Scientist: What is the target?

Colleague: A bacterial DUF2922 domain-containing protein, possibly just one domain of it.

Scientist: The target sequence is MFMVIIKWKDGTSSSMNLSIQHAPANPTEEDFKDLLTMTKAVVDTALNDGSFPGRSKKDLDTIEIITTSAN
The starting antibody Fv is VH: EVQLVESGGGLVQPGGSLRLSCAASGFNNLFYKMHWVRQAPGKGLEWVAYIFEFLGRISYADSVKGRFTISADTSKNTAYLQMNSLRAEDTAVYYCARSDIYISPDDDDYTLTPFAYWGQGTLVTVSS VL: DIQMTQSPSSLSASVGDRVTITCRASQSISSSLAWYQQKPGKAPKLLIYSATSLQSGVPSRFSGSRSGTDFTLTISSLQPEDFATYYCQQYNSSPYTFGQGTKVEIK

The two are predicted to dock like this:
Amino acid sequence: MFMVIIKWKDGTSSSMNLSIQHAPANPTEEDFKDLLTMTKAVVDTALNDGSFPGRSKKDLDTIEIITTSAN
Amino acid sequence: EVQLVESGGGLVQPGGSLRLSCAASGFNNLFYKMHWVRQAPGKGLEWVAYIFEFLGRISYADSVKGRFTISADTSKNTAYLQMNSLRAEDTAVYYCARSDIYISPDDDDYTLTPFAYWGQGTLVTVSS
Amino acid sequence: DIQMTQSPSSLSASVGDRVTITCRASQSISSSLAWYQQKPGKAPKLLIYSATSLQSGVPSRFSGSRSGTDFTLTISSLQPEDFATYYCQQYNSSPYTFGQGTKVEIK
Repeated sequence: MFMVIIKWKDGTSSSMNLSIQHAPANPTEEDFKDLLTMTKAVVDTALNDGSFPGRSKKDLDTIEIITTSAN
Repeated sequence: EVQLVESGGGLVQPGGSLRLSCAASGFNNLFYKMHWVRQAPGKGLEWVAYIFEFLGRISYADSVKGRFTISADTSKNTAYLQMNSLRAEDTAVYYCARSDIYISPDDDDYTLTPFAYWGQGTLVTVSS
Repeated sequence: DIQMTQSPSSLSASVGDRVTITCRASQSISSSLAWYQQKPGKAPKLLIYSATSLQSGVPSRFSGSRSGTDFTLTISSLQPEDFATYYCQQYNSSPYTFGQGTKVEIK
């Protein structure tokens, strides 16, 4: 299970779940780039949907993907 | 609490082999690089190798290509450095260090962090 | 490969002095420049990342600056615990090269 950590320029953070359950068994460079692109699109959609009140893309510093201990 | 712990250093004769380990704990970032950095006695820092765990991508400094092999076991959160055909000039303290990869919002690229996390180092001495 | 030319290789200073260490990259590295402090027998400690950003827990007397491919670490008022060796490192592209180091010694 993957989560996204959104770090804002003011030093605070938000999180959201990704719909992706698994990484590819033998990931390629293209798989890596696709995951980056999809994650950015999911975050952009969440910003446009108002999932982070008072936030816009200008407030965004970095995005990271973390693994959770989901069974 | 994040931690890196090296092990496997020791005394070895020229032409010999050693395997170093770097055990990582407390990290959860999906995209990261594990690095080996060495420091000969009284000398500066020299980057040796990295492994980008997600892709298995590897890079070596020219000074060690063909002699050293970096690898990782993700189930143990451990990186390894197999050192073969050791020479006197390989004598150094070997550190492991970690850099994380963050997604940059401004393009389709990513950002590498510098080395905020270092192990304590393990000494390798190559001597007759 | 990107070479990092660090100067001076050593300097002597007194407690309270302003210390400046410079590092020049042989080509553009954007702001992907870090400064580390190392004391004898210890691992390097990150001081500055992204050329100018202070790492958490690092005293505010440390600062970094950039002008093109020229980078500077400044210690505004040297303290007894600041006598150490300092390294710059580019992390823009592998090999992730370090500068040669600057030893800061007590005068």
Where is the site?

Colleague: It spans a helical stretch from E29 to K40, the loop before it, and a strand from D61 to T67, with F2, K57 and L60 nearby. All three heavy-chain CDRs reach it. H: and L: mark the antibody's chains, each numbered sequentially, and target residues have no prefix. Every structure and outcome here is computed, with no experiment behind it.

Scientist: What happens with H:F31→V and H:Y110→D?

Colleague: The pair scores far below the start, which remains the running best. H:F31 lay against F32, L35, L36 and I65, and H:Y110 against F32. The variant has no reliable placement, perhaps because a small side chain and an acid cover that hydrophobic patch poorly.

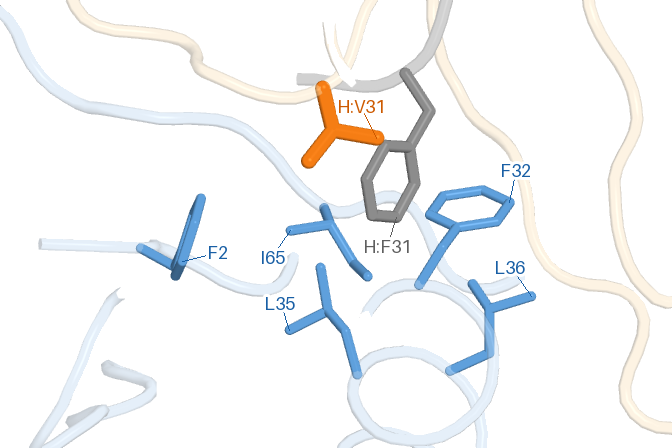
H:F31→V near F32, L35, L36 and I65, with the old side chain gray, the new one orange and target residues blue. Here and below, any dashes link polar atoms that lie close in one sampled model; the description keeps to bonds found in a majority of the models.

Scientist: And H:P105→I with H:D109→N?

Colleague: The predicted effect is negative. Isoleucine keeps proline's contact with L60 and trades D61 for K57 and I63, while H:N109 only grazes K40. Proline's rigidity may matter more to CDR-H3 than the extra reach.

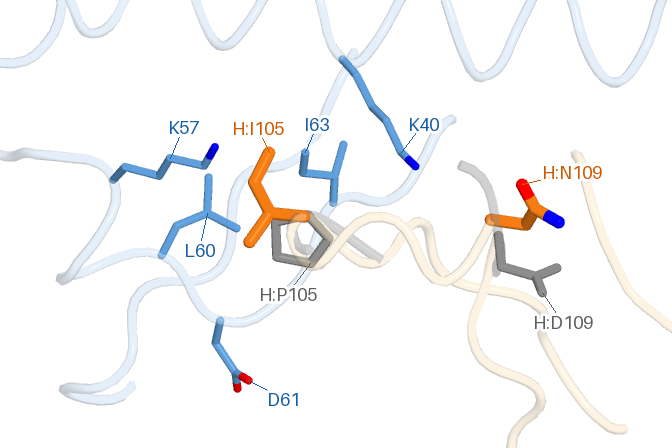
H:P105→I and H:D109→N with K40, K57, L60, D61 and I63.

Scientist: What about H:Y102→K and H:S104→L?

Colleague: This step scores above the start and becomes the running best. Lysine keeps tyrosine's contacts with T62 and E64 and adds a salt bridge to E64. Where serine brushed K40, H:L104 makes a backbone hydrogen bond to it. Either could outweigh the contacts lost elsewhere with T67 and A23.

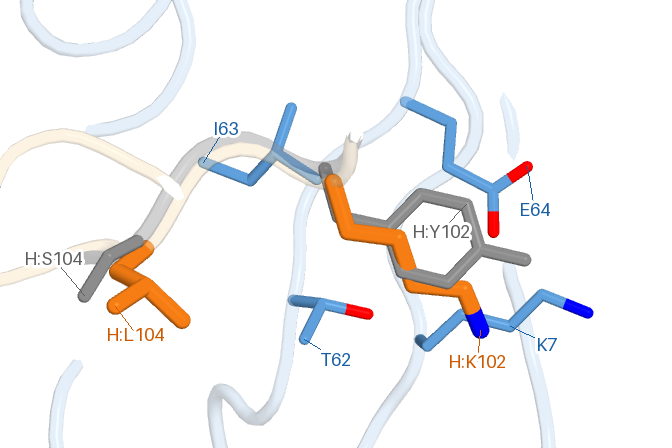
H:Y102→K and H:S104→L beside T62, I63 and E64.

Scientist: How do H:N28→T and H:F31→L fare?

Colleague: They score about level with the running best, so neither is kept. Threonine gives up I66 but adds a backbone hydrogen bond with T67. Leucine holds F32 and L35 while letting go of L36 and I65, and H:L104 loses its bond to K40. Gains and losses may cancel.

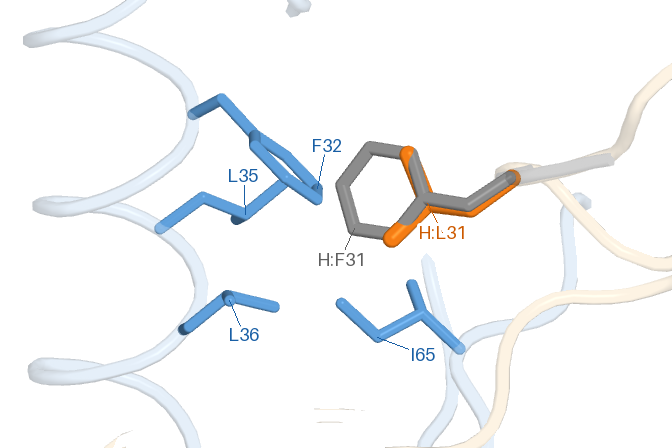
H:F31→L with F32, L35, L36 and I65.

Scientist: Suppose H:F31→L comes with H:L55→Y?

Colleague: The predicted effect is positive, and both swaps join the running best. H:L31 again covers F32 and L35. In CDR-H2, tyrosine keeps T28, E29 and F32 but leaves P27, and H:R57 loses its salt bridge to E29. A ring with a polar tip may suit this partly polar edge, though the contacts don't explain the gain and neither swap is tested alone.

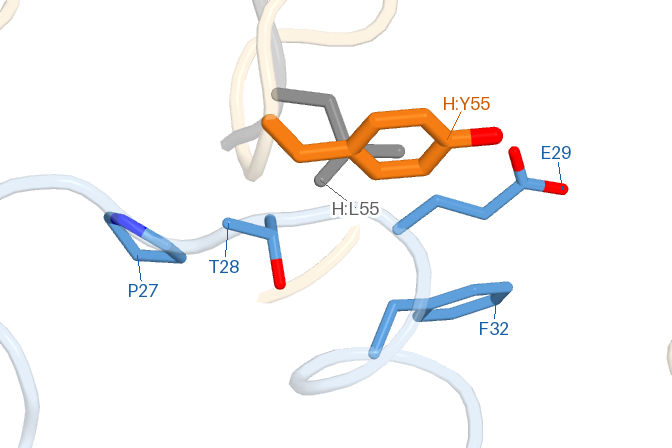
H:L55→Y with P27, T28, E29 and F32.

Scientist: What do H:Y55→F and H:P105→V do?

Colleague: They score below the running best. Phenylalanine touches the same residues as tyrosine, and valine, like isoleucine earlier, trades D61 for K57 and I63. The cost could lie in the missing hydroxyl, a looser loop, or both.

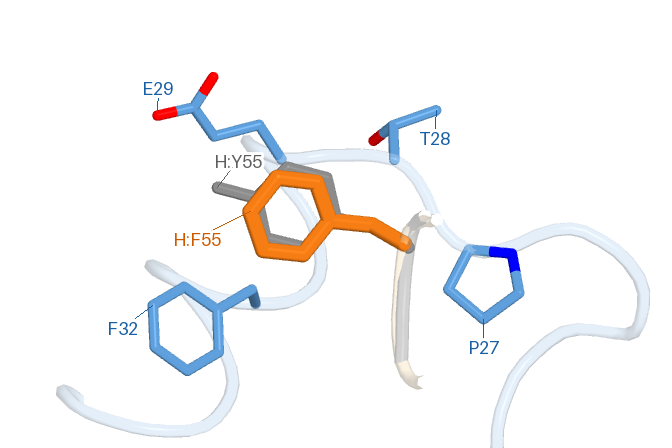
H:Y55→F with P27, T28, E29 and F32.

Scientist: And H:Y55→F, H:I103→S, H:P105→W and H:D109→W together?

Colleague: The predicted effect is strongly negative, and the complex has no dependable arrangement. H:I103 sat between helix and strand, against L36, T39, K40, I63 and I65. Serine would leave that space largely empty, though the bulky tryptophans could also interfere.

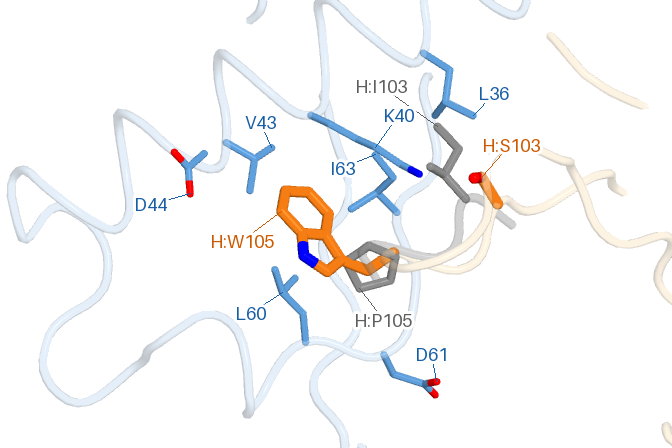
H:P105→W and H:I103→S with L36, K40, D44, L60 and I63.

Scientist: What about H:F52→L, H:F54→N, H:K102→R and H:D106→E?

Colleague: That set scores below the running best. H:L52 still meets F32, H:R102 preserves the E64 salt bridge, and H:E106 loses a faint touch on K57. Asparagine merely skims P27, where H:F54 covered P27, F32 and L35, and H:Y55 leaves T28 and E29. Thinner hydrophobic cover from CDR-H2 is a plausible cause.

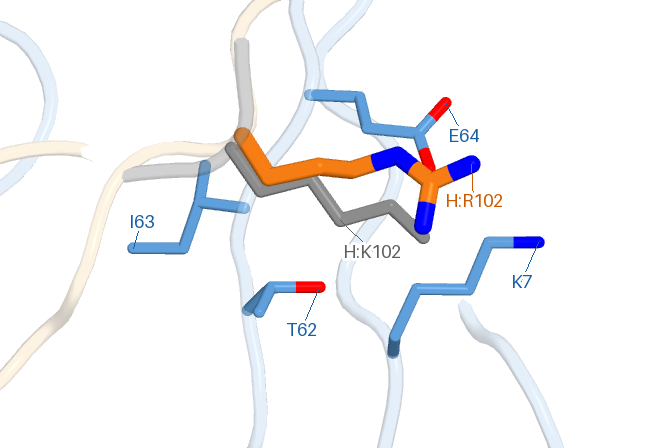
H:K102→R beside T62, I63 and E64.

Scientist: How about H:N29→L, H:L30→E, H:I103→Y and H:D108→Q?

Colleague: The design scores far below the running best, with its placement uncertain. H:N29 and H:D108 had only light contacts. However, glutamate brings charge to where H:L30 met F2 and I65, and tyrosine may be too large for the space H:I103 filled.

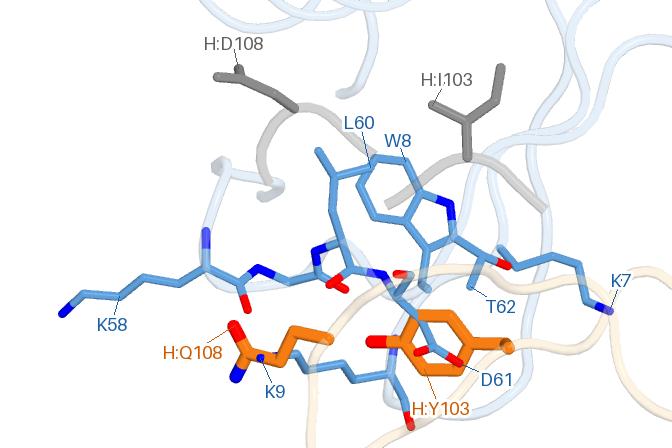
H:I103→Y and H:D108→Q, laid onto the earlier design's pose, near K7, L60, D61 and T62.

Scientist: What comes of H:L30→F, H:I58→T, H:T111→I and H:L112→V?

Colleague: This step scores above the running best, and all four swaps carry forward. Phenylalanine retains F2, I65 and the backbone bond to I65, and trades T67 for L35, so it may link strand and helix better. H:P105 loses D61. The other three positions make no lasting target contact before or after, but could shape the loops, so the credit stays shared.

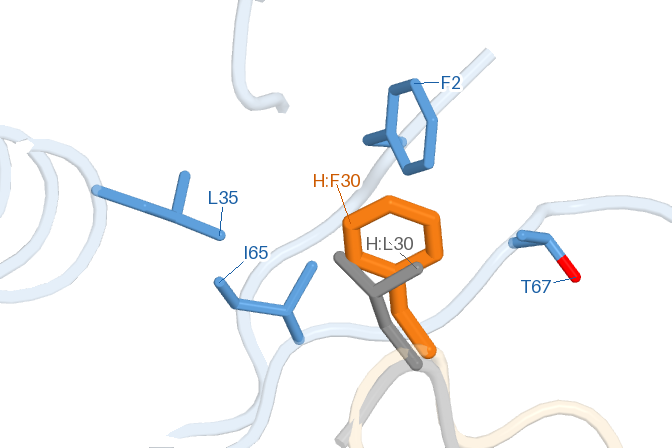
H:L30→F with F2, L35, I65 and T67.

Scientist: And H:G26→L, H:N28→H, H:F54→L and H:L104→N?

Colleague: Here the predicted effect is negative. CDR-H1 gains a backbone bond from H:L26 to N71 and a contact from H:H28 to A70. But H:L54 lacks the ring's reach to D31 and L35, H:N104 loses the K40 bond, and H:D108 loses a hydrogen bond it had formed with T37. Gains at the target's tail apparently don't repay losses along the helix.

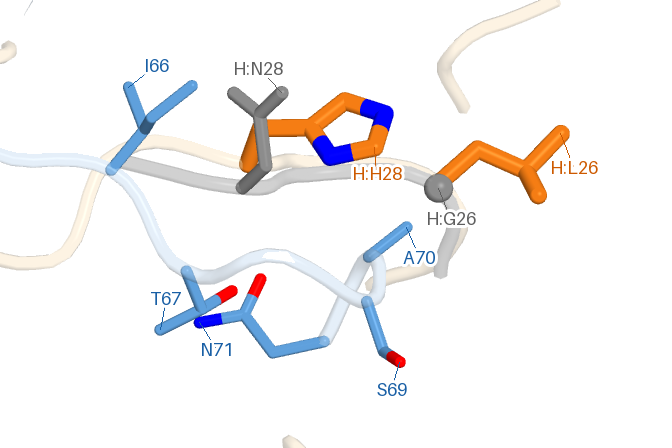
H:N28→H and H:G26→L with I66, T67, A70 and N71.

Scientist: What about H:L31→F, H:F52→R, H:I103→V and H:D107→S?

Colleague: They score far below the running best. H:F31 regains L36 and I65, and H:S107 keeps the backbone bond to K40. Yet arginine hardly meets F32, where H:F52 rested, and the shorter valine loses T39 and I65. Weaker hydrophobic packing may be responsible, along with lost bonds from H:L104 and H:D108.

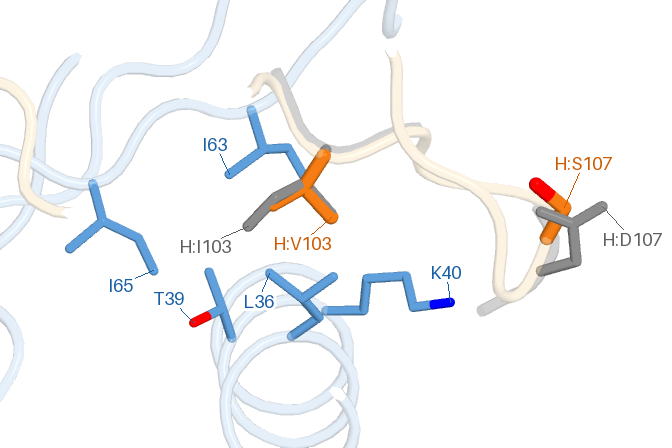
H:I103→V and H:D107→S with L36, T39, K40, I63 and I65.

Scientist: How does H:F54→P with H:P105→Y turn out?

Colleague: Its predicted effect is strongly negative. H:Y105 adds K57, I63 and a hydrogen bond to D44, but H:P54 keeps only a trace of contact with P27, leaving D31, F32 and L35. The H:L104 and H:D108 bonds go too. Both loops may be distorted, one by gaining a proline and the other by losing one.

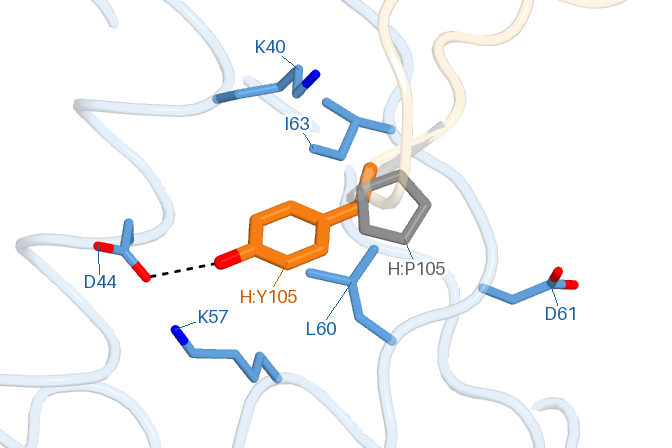
H:P105→Y with D44, K57, L60 and I63.

Scientist: And H:N28→T, H:K102→F, H:I103→P and H:L104→I?

Colleague: These score far below the running best, and no trustworthy complex emerges. Phenylalanine cannot form lysine's salt bridge with E64. Proline has no backbone NH, so it could disrupt the pairing H:I103 made with I63.

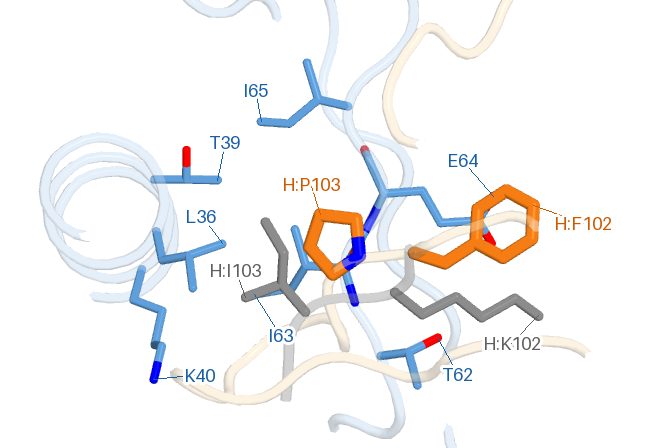
H:I103→P and H:K102→F, laid onto the earlier design's pose, near L36, K40, I63 and E64.

Scientist: What happens with H:L104→F and H:D106→P?

Colleague: The predicted effect is large and negative. H:F104 lies against D61 and T62 without leucine's bond to K40, H:P106 loses aspartate's light touch on K40, and H:D108 releases T37. This suggests CDR-H3 shifts away from the helix.

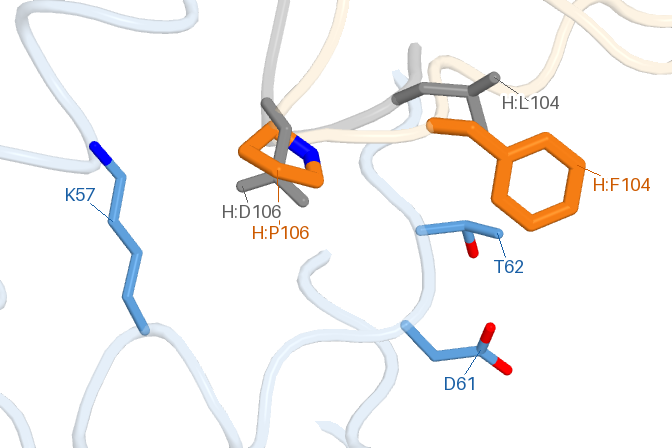
H:L104→F and H:D106→P with K57, D61 and T62.

Scientist: How about H:I101→E, H:K102→N, H:L104→Y and H:D106→L?

Colleague: The variant scores far below the running best and cannot be placed with confidence. Glutamate puts charge where H:I101 brushed F32, and asparagine cannot keep the E64 salt bridge. With the loop so altered, no single cause can be picked out.

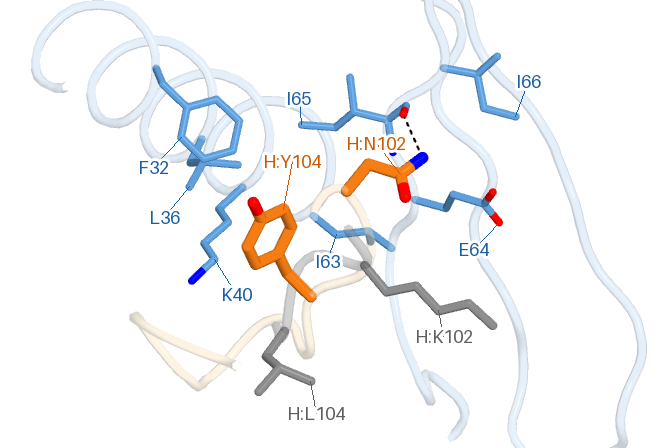
H:K102→N and H:L104→Y with K40, I63, E64 and I65.

Scientist: And H:I103→M with H:Y110→R?

Colleague: The predicted effect is heavily negative. Methionine reproduces isoleucine's contacts, but arginine leaves F32, which H:Y110 covered. H:F54 also loses L35, H:D108 loses T37, and H:D100 ends up near the like-charged E64. Lost aromatic cover and repulsion may contribute, as may methionine's flexibility.

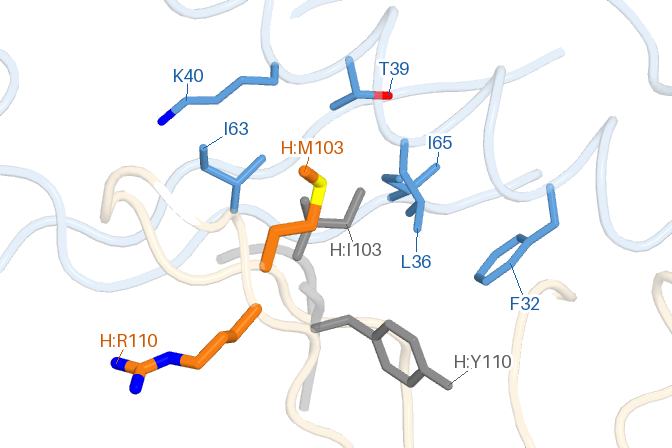
H:I103→M and H:Y110→R with F32, L36, T39, I63 and I65.

Scientist: What about H:N28→P and H:I103→K?

Colleague: The pair scores far below the running best, with no credible placement. Proline could break the backbone bond H:N28 made with T67. Lysine would put a charge into H:I103's largely hydrophobic pocket, next to the positive K40.

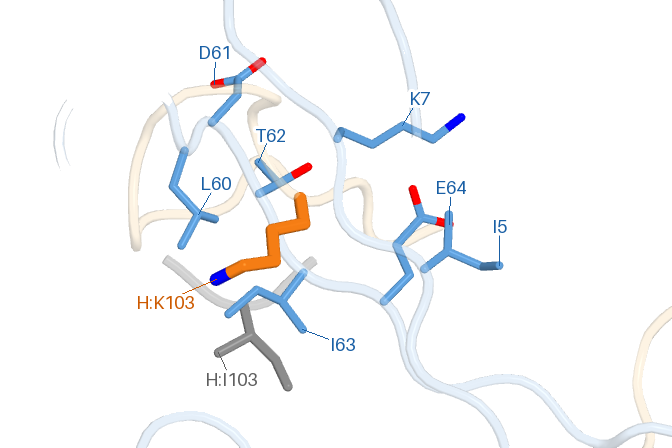
H:I103→K, laid onto the earlier design's pose, near K7, T62, I63 and E64.

Scientist: Which design is best overall?

Colleague: The one carrying H:L30→F, H:F31→L, H:L55→Y, H:I58→T, H:Y102→K, H:S104→L, H:T111→I and H:L112→V. It scores far above the start and has a confidently predicted interface.
Its sequence is VH: EVQLVESGGGLVQPGGSLRLSCAASGFNNFLYKMHWVRQAPGKGLEWVAYIFEFYGRTSYADSVKGRFTISADTSKNTAYLQMNSLRAEDTAVYYCARSDIKILPDDDDYIVTPFAYWGQGTLVTVSS VL: DIQMTQSPSSLSASVGDRVTITCRASQSISSSLAWYQQKPGKAPKLLIYSATSLQSGVPSRFSGSRSGTDFTLTISSLQPEDFATYYCQQYNSSPYTFGQGTKVEIK

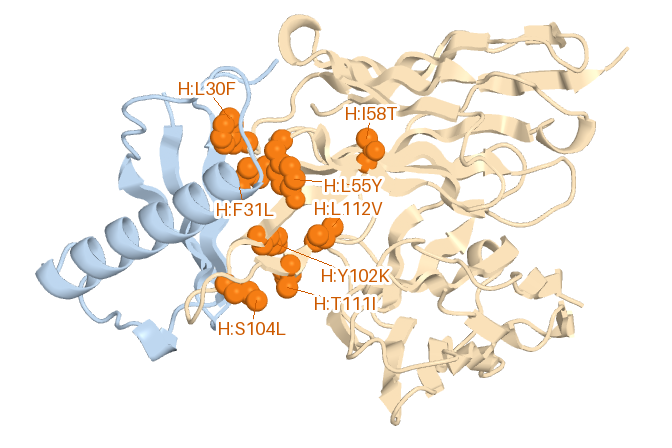
The whole final complex, with the target pale blue, the binder pale orange and side chains that differ from the start as orange spheres.

Scientist: So what does this target want from a binder?

Colleague: The predictions favor hydrophobic cover on the helix together with backbone pairing along the strand. H:F30, H:L31, H:F52, H:F54, H:Y55 and H:Y110 surround F32 and L35, so these positions call for aromatics or, at H:31, leucine. H:I103 fills the space between helix and strand, and its backbone pairs with I63, as H:F30 does with I65 and H:N28 with T67. At the edges, the favored design has lysine at H:102 facing E64, proline at H:105, and hydrogen bonds from H:L104 and H:D107 to K40 and from H:D108 to T37.

Since swaps came in groups, the cautions are inferences. The predictions argue against charged or small polar side chains on the hydrophobic patch, new prolines in the contacting loops, and replacing H:I103 or H:P105. They also disfavor reaching for peripheral contacts at the expense of the helix.